# Mutating a minibinder against a Sphingomonas YozE family protein

The target is a YozE family protein from Sphingomonas.

Target sequence: MYPSAPAIAQPVTDSLPTFYAEEPAIHRQPFGGWLVKQVTHRSEWIANLAKAAKADPGFPKAGDPEEVRKYLSGRGADGDVFEAIDDAEREWERL

Starting binder sequence: QSLDDVERELMEKGEKYLKKIKKKRSRRRFRYILKKLKPLIEAAKQGYSLEQIEKVYEKHIKKLRYLFPHDPKAYEVAKELYEIFFNFLENN

Computed backbone of the complex, before any changes:
Amino acid sequence: MYPSAPAIAQPVTDSLPTFYAEEPAIHRQPFGGWLVKQVTHRSEWIANLAKAAKADPGFPKAGDPEEVRKYLSGRGADGDVFEAIDDAEREWERL
Amino acid sequence: QSLDDVERELMEKGEKYLKKIKKKRSRRRFRYILKKLKPLIEAAKQGYSLEQIEKVYEKHIKKLRYLFPHDPKAYEVAKELYEIFFNFLENN
């Protein structure tokens, strides 16, 4: 269902530890709803995930990052998808 | 006895088991878990407190419950790696 990251595309590796984030930001834009809009994102991994999520009527557009991870795990996502979610969450938190 | 020794033990044990996983989904999810463990170890080397590291750990342990529903051995090995790490931090 959800695409795996391309084998030789620019994979997201060695991401910085997420717990280095300063404060939890208050977001008016749910993570899931923001993610489905990222279909032209610079990162091929995020853009492909966004396209798949946009096409999925059950995708939790009101969900926070953990809800999205849980949903994707149940839909057969592999570890590469979780790397993409980690990167997307980091960007979303800075908004 | 050192954090470098523990890191070596954890990564060797994790990588050894990773090569034994046959299901592609489980293997890629386990590899993701190993990747998330490494920043926790680095944070400990940089002097972050156990409490700070545990915050991230709680997020990781929640993932374990739903990442390996059909591979209880992979779940147990992943959980054991985190337990070895946190037992070391707790006792040092």

All structures and effects on binding described here are computed predictions, not laboratory measurements.

## Candidate 1

With binder mutations K35->G and Y48->M, predicted affinity falls sharply. In the parent, the starting design, K35 on helix 2 forms a salt bridge with target E83, and loop residue Y48 rests on target F19. Glycine removes the charge and can loosen a helix, while methionine gives up an aromatic ring. The candidate has no reliable docking, and either change could be responsible.

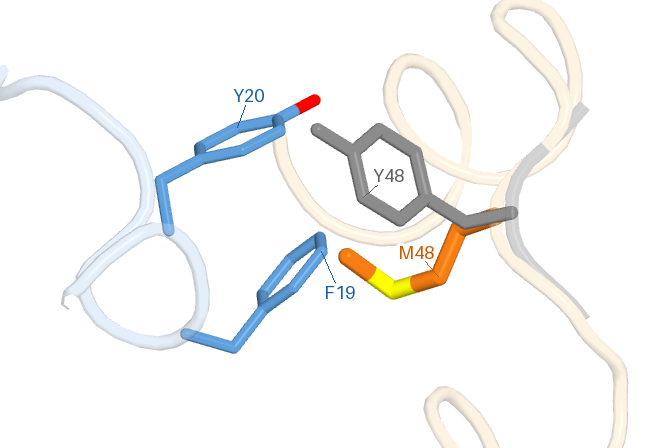
Y48->M overlaid on the parent's pose near target F19 and Y20, with the old side chain gray, the new one orange and target residues blue. Here and below, any dashes link polar atoms that lie close in one sampled model; the text follows the consensus of the predictions, so the two can differ.

## Candidate 2

R28->K and P39->W, both on helix 2, leave predicted affinity about level. Lysine preserves the salt bridges to target D78 and D80, suggesting that either positive side chain suits this acidic pair. Tryptophan meets target L16, whereas proline met target P17. The parent is kept.

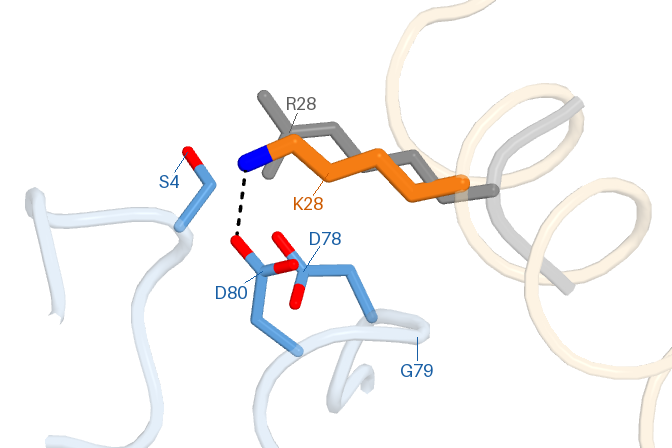
R28->K beside target D78, G79 and D80.

## Candidate 3

R28->I and K36->Y bring a large decrease in predicted affinity. The parent's R28 pairs with target D78 and D80, and its K36 with target D86. Neither replacement is charged, so helix 2 probably loses its attraction to two acidic spots at once, though the new contacts are too uncertain to read.

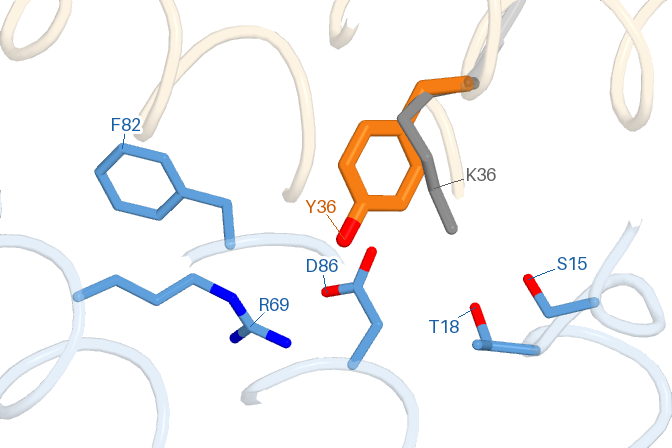
K36->Y overlaid on the parent's pose near target R69, F82 and D86.

## Candidate 4

The mutations are K35->F and L67->F, and predicted affinity drops steeply. Phenylalanine at 35 cannot form the salt bridge to target E83. On helix 3, L67 lies against target F82, where a rigid ring may fit less easily. With no dependable pose, both explanations remain tentative.

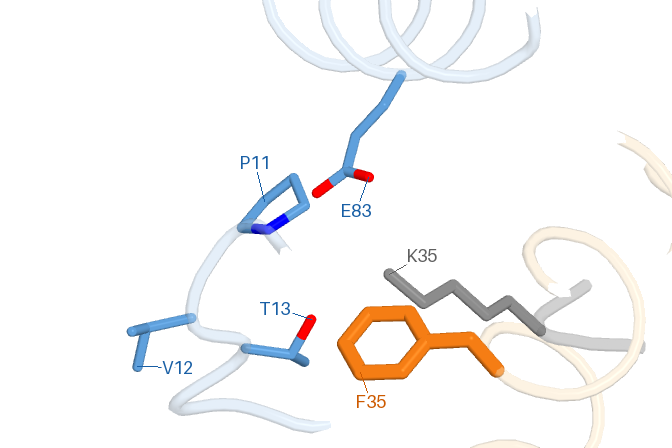
K35->F with target P11, V12, T13 and E83.

## Candidate 5

After R29->Y and Y66->D, predicted affinity falls far below the parent's. R29 on helix 2 hydrogen-bonds to the side chain of target S73 and the backbone of target S73 and A77. Y66 on helix 3 lies across target E66, R69, K70 and S73. Tyrosine lacks arginine's multiple hydrogen-bond donors, and aspartate replaces a broad ring with a negative charge near target E66. Either could explain why no credible complex emerges.

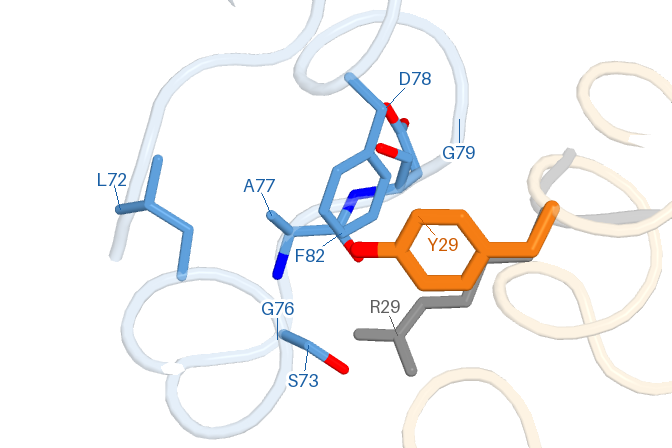
R29->Y overlaid on the parent's pose near target S73, A77, D78 and F82.

## Candidate 6

Y32->F with A43->I greatly decreases predicted affinity. The parent's Y32, on helix 2, nestles against target G79, F82, E83 and D86 and hydrogen-bonds to D86. Phenylalanine keeps the ring but lacks the hydroxyl for that bond. Isoleucine adds bulk where A43 touches target F19. The binder's placement becomes uncertain, and the two effects cannot be separated.

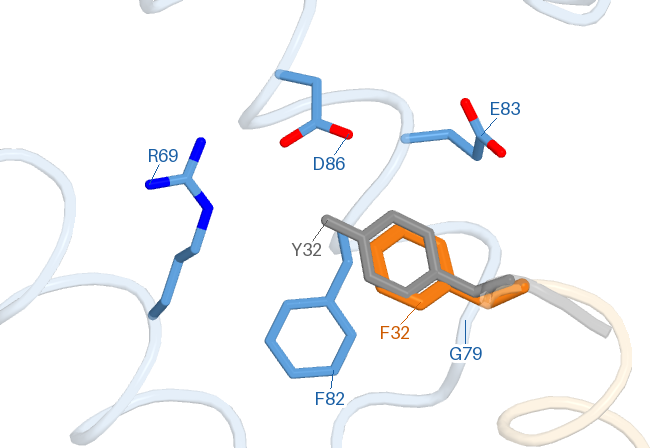
Y32->F overlaid on the parent's pose near target G79, F82, E83 and D86.

## Candidate 7

With R28->K and L67->M, predicted affinity rises. K28 retains the salt bridges to target D78 and D80, and M67 touches target F82 as leucine did. Flexible methionine may settle better against that ring, but the unchanged partners do not explain the gain, and neither mutation is tested alone. This candidate becomes the parent.

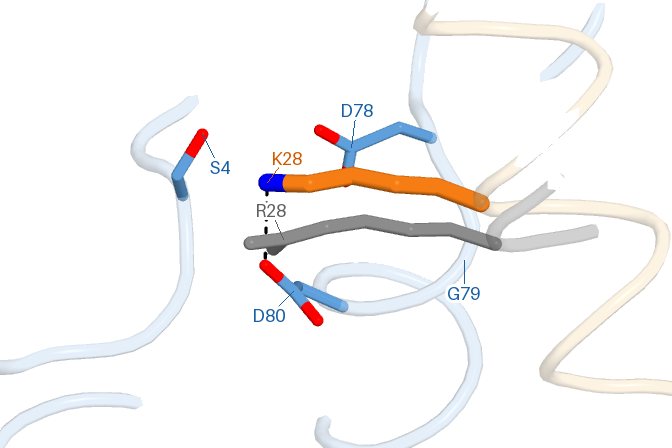
R28->K beside target D78, G79 and D80.

## Candidate 8

R29->Y and Y32->I send predicted affinity sharply down. In the parent, these helix 2 neighbours both touch target F82, with R29 hydrogen-bonding to target S73 and A77, and Y32 to target D86. No trustworthy pose remains. Both replacements offer nonpolar surface, but probably cannot reproduce that polar network.

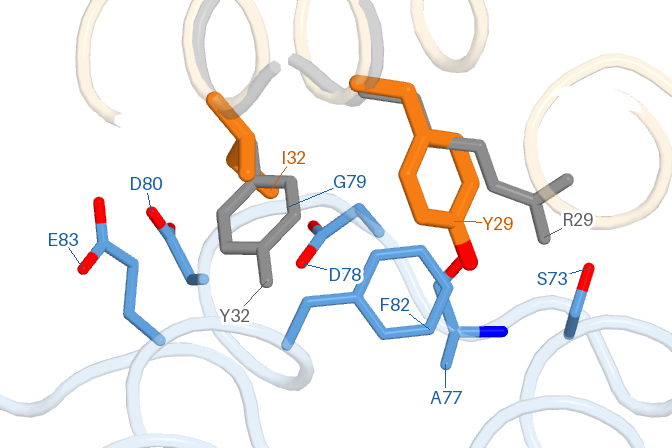
R29->Y and Y32->I overlaid on the parent's pose near target S73, A77, F82 and E83.

## Candidate 9

Under K36->R and K59->V, predicted affinity decreases. In this parent, K36 bridges to target D14 and D86 while sitting near the positive target R90. Arginine keeps the D86 bridge and the like-charged neighbour but loses D14, and binder R29 loses its bond to the target S73 side chain. Position 59 on helix 3 has no stable partner either way, although valine could weaken the helix.

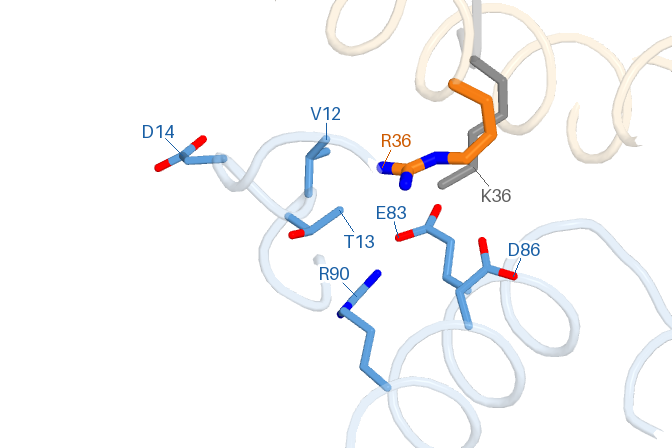
K36->R among target D14, D86 and R90.

## Candidate 10

K28->V and Q52->N produce a large fall in predicted affinity. Valine cannot pair with target D78 and D80, echoing isoleucine in candidate 3. Asparagine shortens a helix 3 side chain that reaches target F19 in the parent. Lost charge is a plausible cause, but the complex is too poorly defined to confirm it.

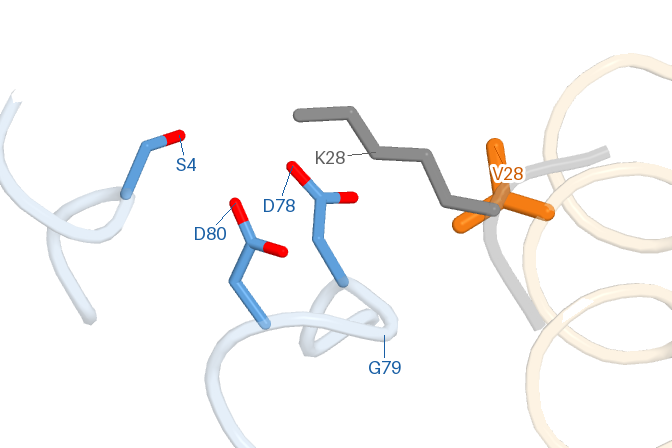
K28->V beside target D78, G79 and D80.

## Candidate 11

This candidate carries Q52->E and Y66->L, and its predicted affinity decreases greatly. Glutamate would put a charge beside the nonpolar target F19. Leucine lacks both the hydroxyl that bonds to target E66 and the flat ring that covers target R69 and K70. These are inferences from the parent, since the candidate does not dock convincingly.

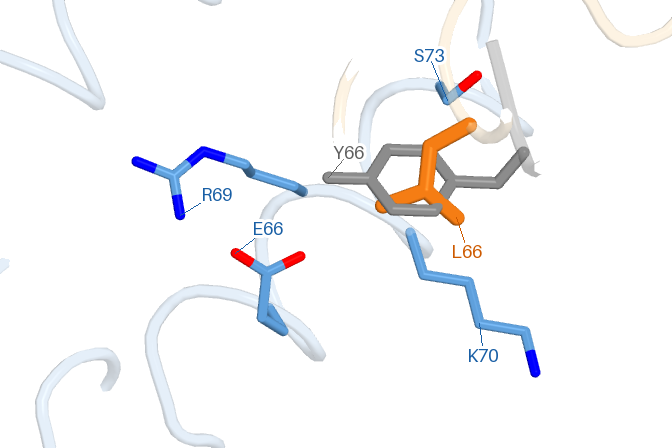
Y66->L with target E66, R69, K70 and S73.

## Candidate 12

With K36->S and A43->V, predicted affinity falls steeply. Serine is short and neutral, so it cannot replace the salt bridges to target D14 and D86. Valine, less favorable in a helix than alanine, adds branching where this parent touches target P17. The resulting interface is unresolved.

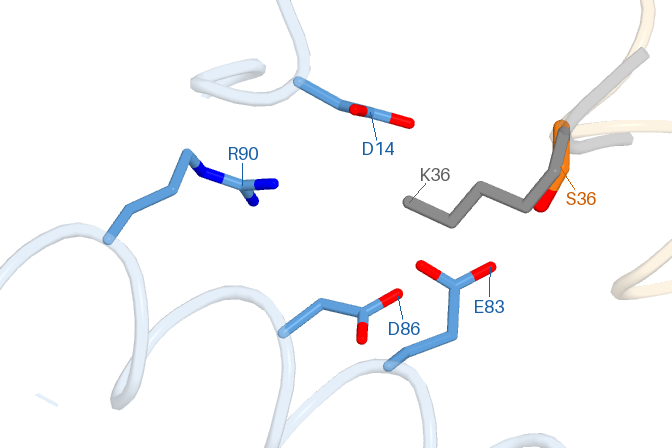
K36->S overlaid on the parent's pose near target D14, D86 and R90.

## Candidate 13

Combining K36->V with K63->R lowers predicted affinity by a wide margin. Valine removes the charge facing target D14 and D86, while arginine keeps a positive charge on helix 3 next to target R69. No reliable pose is found. Every neutral replacement of K36 accompanies a large loss, which suggests its charge matters, though each comes with a second mutation.

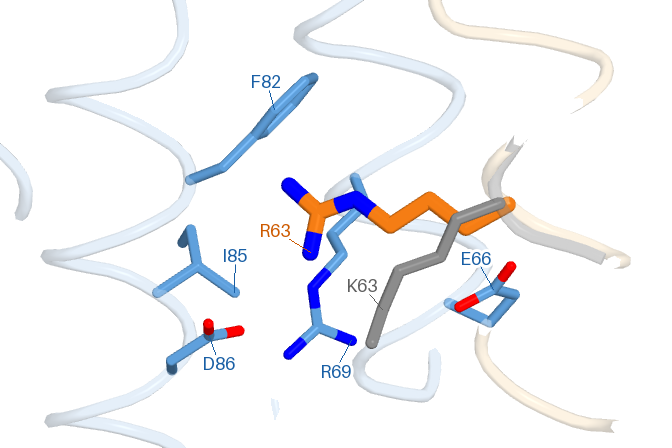
K63->R overlaid on the parent's pose near target E66, R69 and D86.

## Candidate 14

R25->I and K59->R decrease predicted affinity. R25 on helix 2 hydrogen-bonds to the backbone of target G76, which isoleucine's side chain cannot do. R59 only grazes target Y20, A21 and E22. The binder shifts: its S26 and R29 gain polar contacts with target D78, but K28 loses its bridge there and R29 its bonds to target S73. The new contacts apparently do not repay the losses.

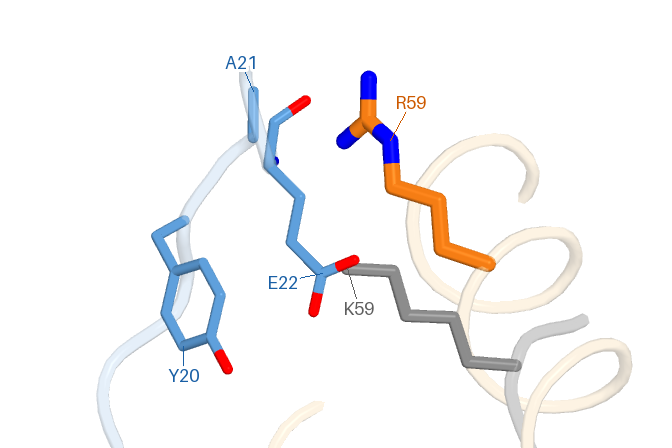
K59->R near target Y20, A21 and E22.

## Candidate 15

After K55->R and K62->R on helix 3, predicted affinity is essentially unchanged. Position 55 has no lasting target contact, and position 62 just brushes target E66 with either side chain. Conserving charge at the rim seems to matter little, even though binder K63 gains a salt bridge to target D86. Candidate 7 remains the parent.

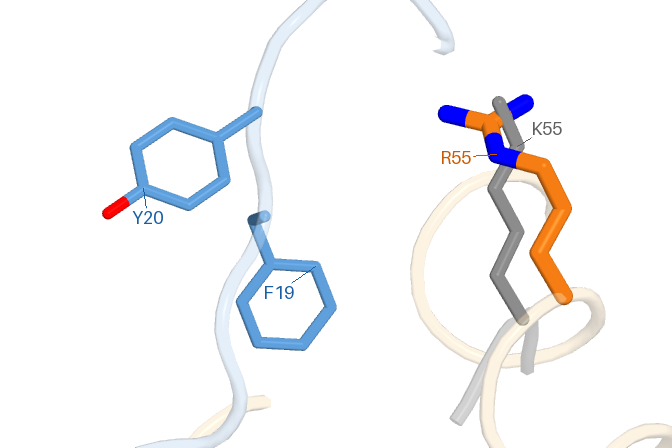
K55->R with target F19 and Y20.

## Candidate 16

The mutations are Q46->R and K63->R, and predicted affinity increases. R46 on helix 2 reaches target L16, where glutamine had no regular partner. R63 still lies against the like-charged target R69 but adds a salt bridge to target E66, plausibly through its longer reach. Either contact may help, and the result points toward K36->V as the problem in candidate 13. Both mutations carry forward.

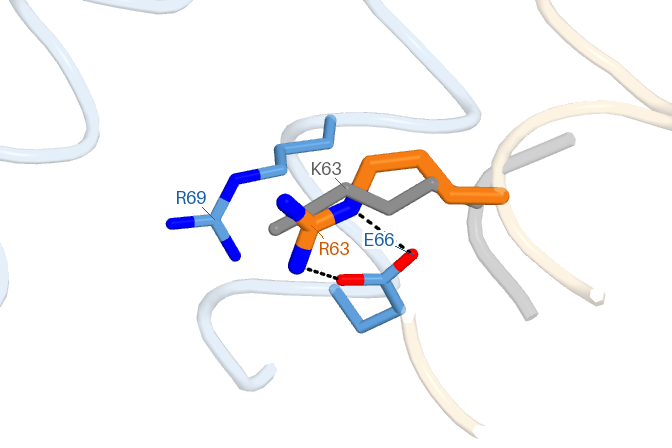
K63->R beside target E66 and R69.

## Candidate 17

With K28->Y and R63->H, predicted affinity falls sharply. Y28 still touches target D78 and H63 still touches target R69, but their respective salt bridges to target D80 and E66 disappear. Binder R29 and Y66 each also lose a hydrogen bond to target S73. Surface contact alone appears a poor substitute for charge pairing here.

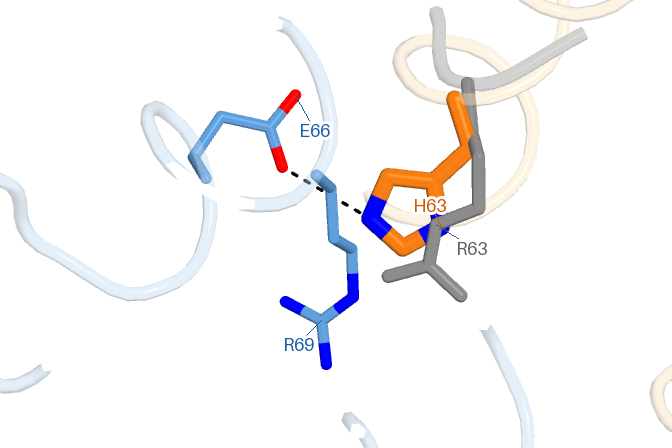
R63->H beside target E66 and R69.

## Candidate 18

K35->R together with P39->E raises predicted affinity. Arginine keeps the salt bridge to target E83 and now also lies closely against that residue. Glutamate gives up proline's contacts with target D14 and P17 and only skims target L16. The gain could reflect a snugger charge pair, a steadier helix 2 without proline, or both. This candidate becomes the parent.

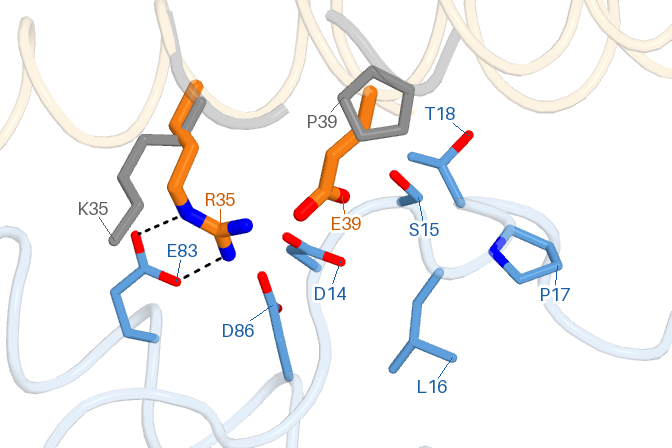
P39->E and K35->R with target D14, L16, P17, E83 and D86.

## Candidate 19

Following A43->D and R46->S on helix 2, predicted affinity rises. Position 43 has no persistent target contact before or after, and serine loses the hydrogen bond that this parent's R46 makes to target S15. The contacts do not account for the improvement. Both mutations are kept.

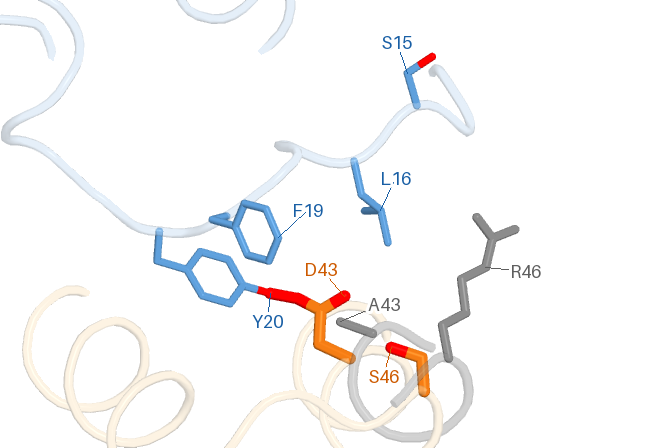
A43->D and R46->S with target S15, L16, F19 and Y20.

## The final design

Candidate 19 is the best overall, with predicted affinity far above that of the starting design and a confidently modelled interface. It differs from the start by R28->K, K35->R, P39->E, A43->D, Q46->S, K63->R and L67->M.

Final binder sequence: QSLDDVERELMEKGEKYLKKIKKKRSRKRFRYILRKLKELIEDAKSGYSLEQIEKVYEKHIKRLRYMFPHDPKAYEVAKELYEIFFNFLENN

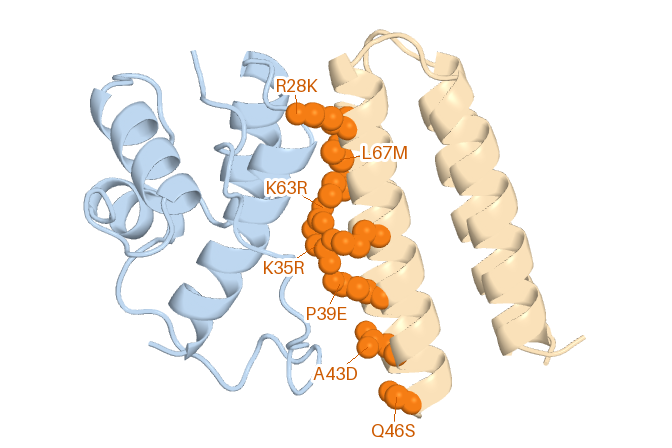
The final complex, with the target pale blue, the binder pale orange and side chains that differ from the start as orange spheres.

## What the target wants from a binder

The predictions favor long, positive side chains along binder helix 2, facing the target's acidic residues: K28 to D78 and D80, R35 to E83 and D86, and K36 to D86. They also favor hydrogen-bond donors nearby, with R25 reaching the backbone of target G76, R29 holding target S73 and A77, and Y32 bonding to target D86 while its ring rests by target F82.

On helix 3, the favored residues are arginine at 63 to pair with target E66, tyrosine at 66 to span target E66, R69, K70 and S73, and a flexible nonpolar residue such as methionine at 67 against target F82. The binder's loop retains Y48 against target F19.

The predictions argue against neutralizing binder positions 28, 35 or 36 and against replacing R25, R29, Y32 or Y66. Contacts from positions 39, 43 and 46 to the target's loop look dispensable. Because all mutations come in pairs, each preference is an inference, best supported where different candidates agree.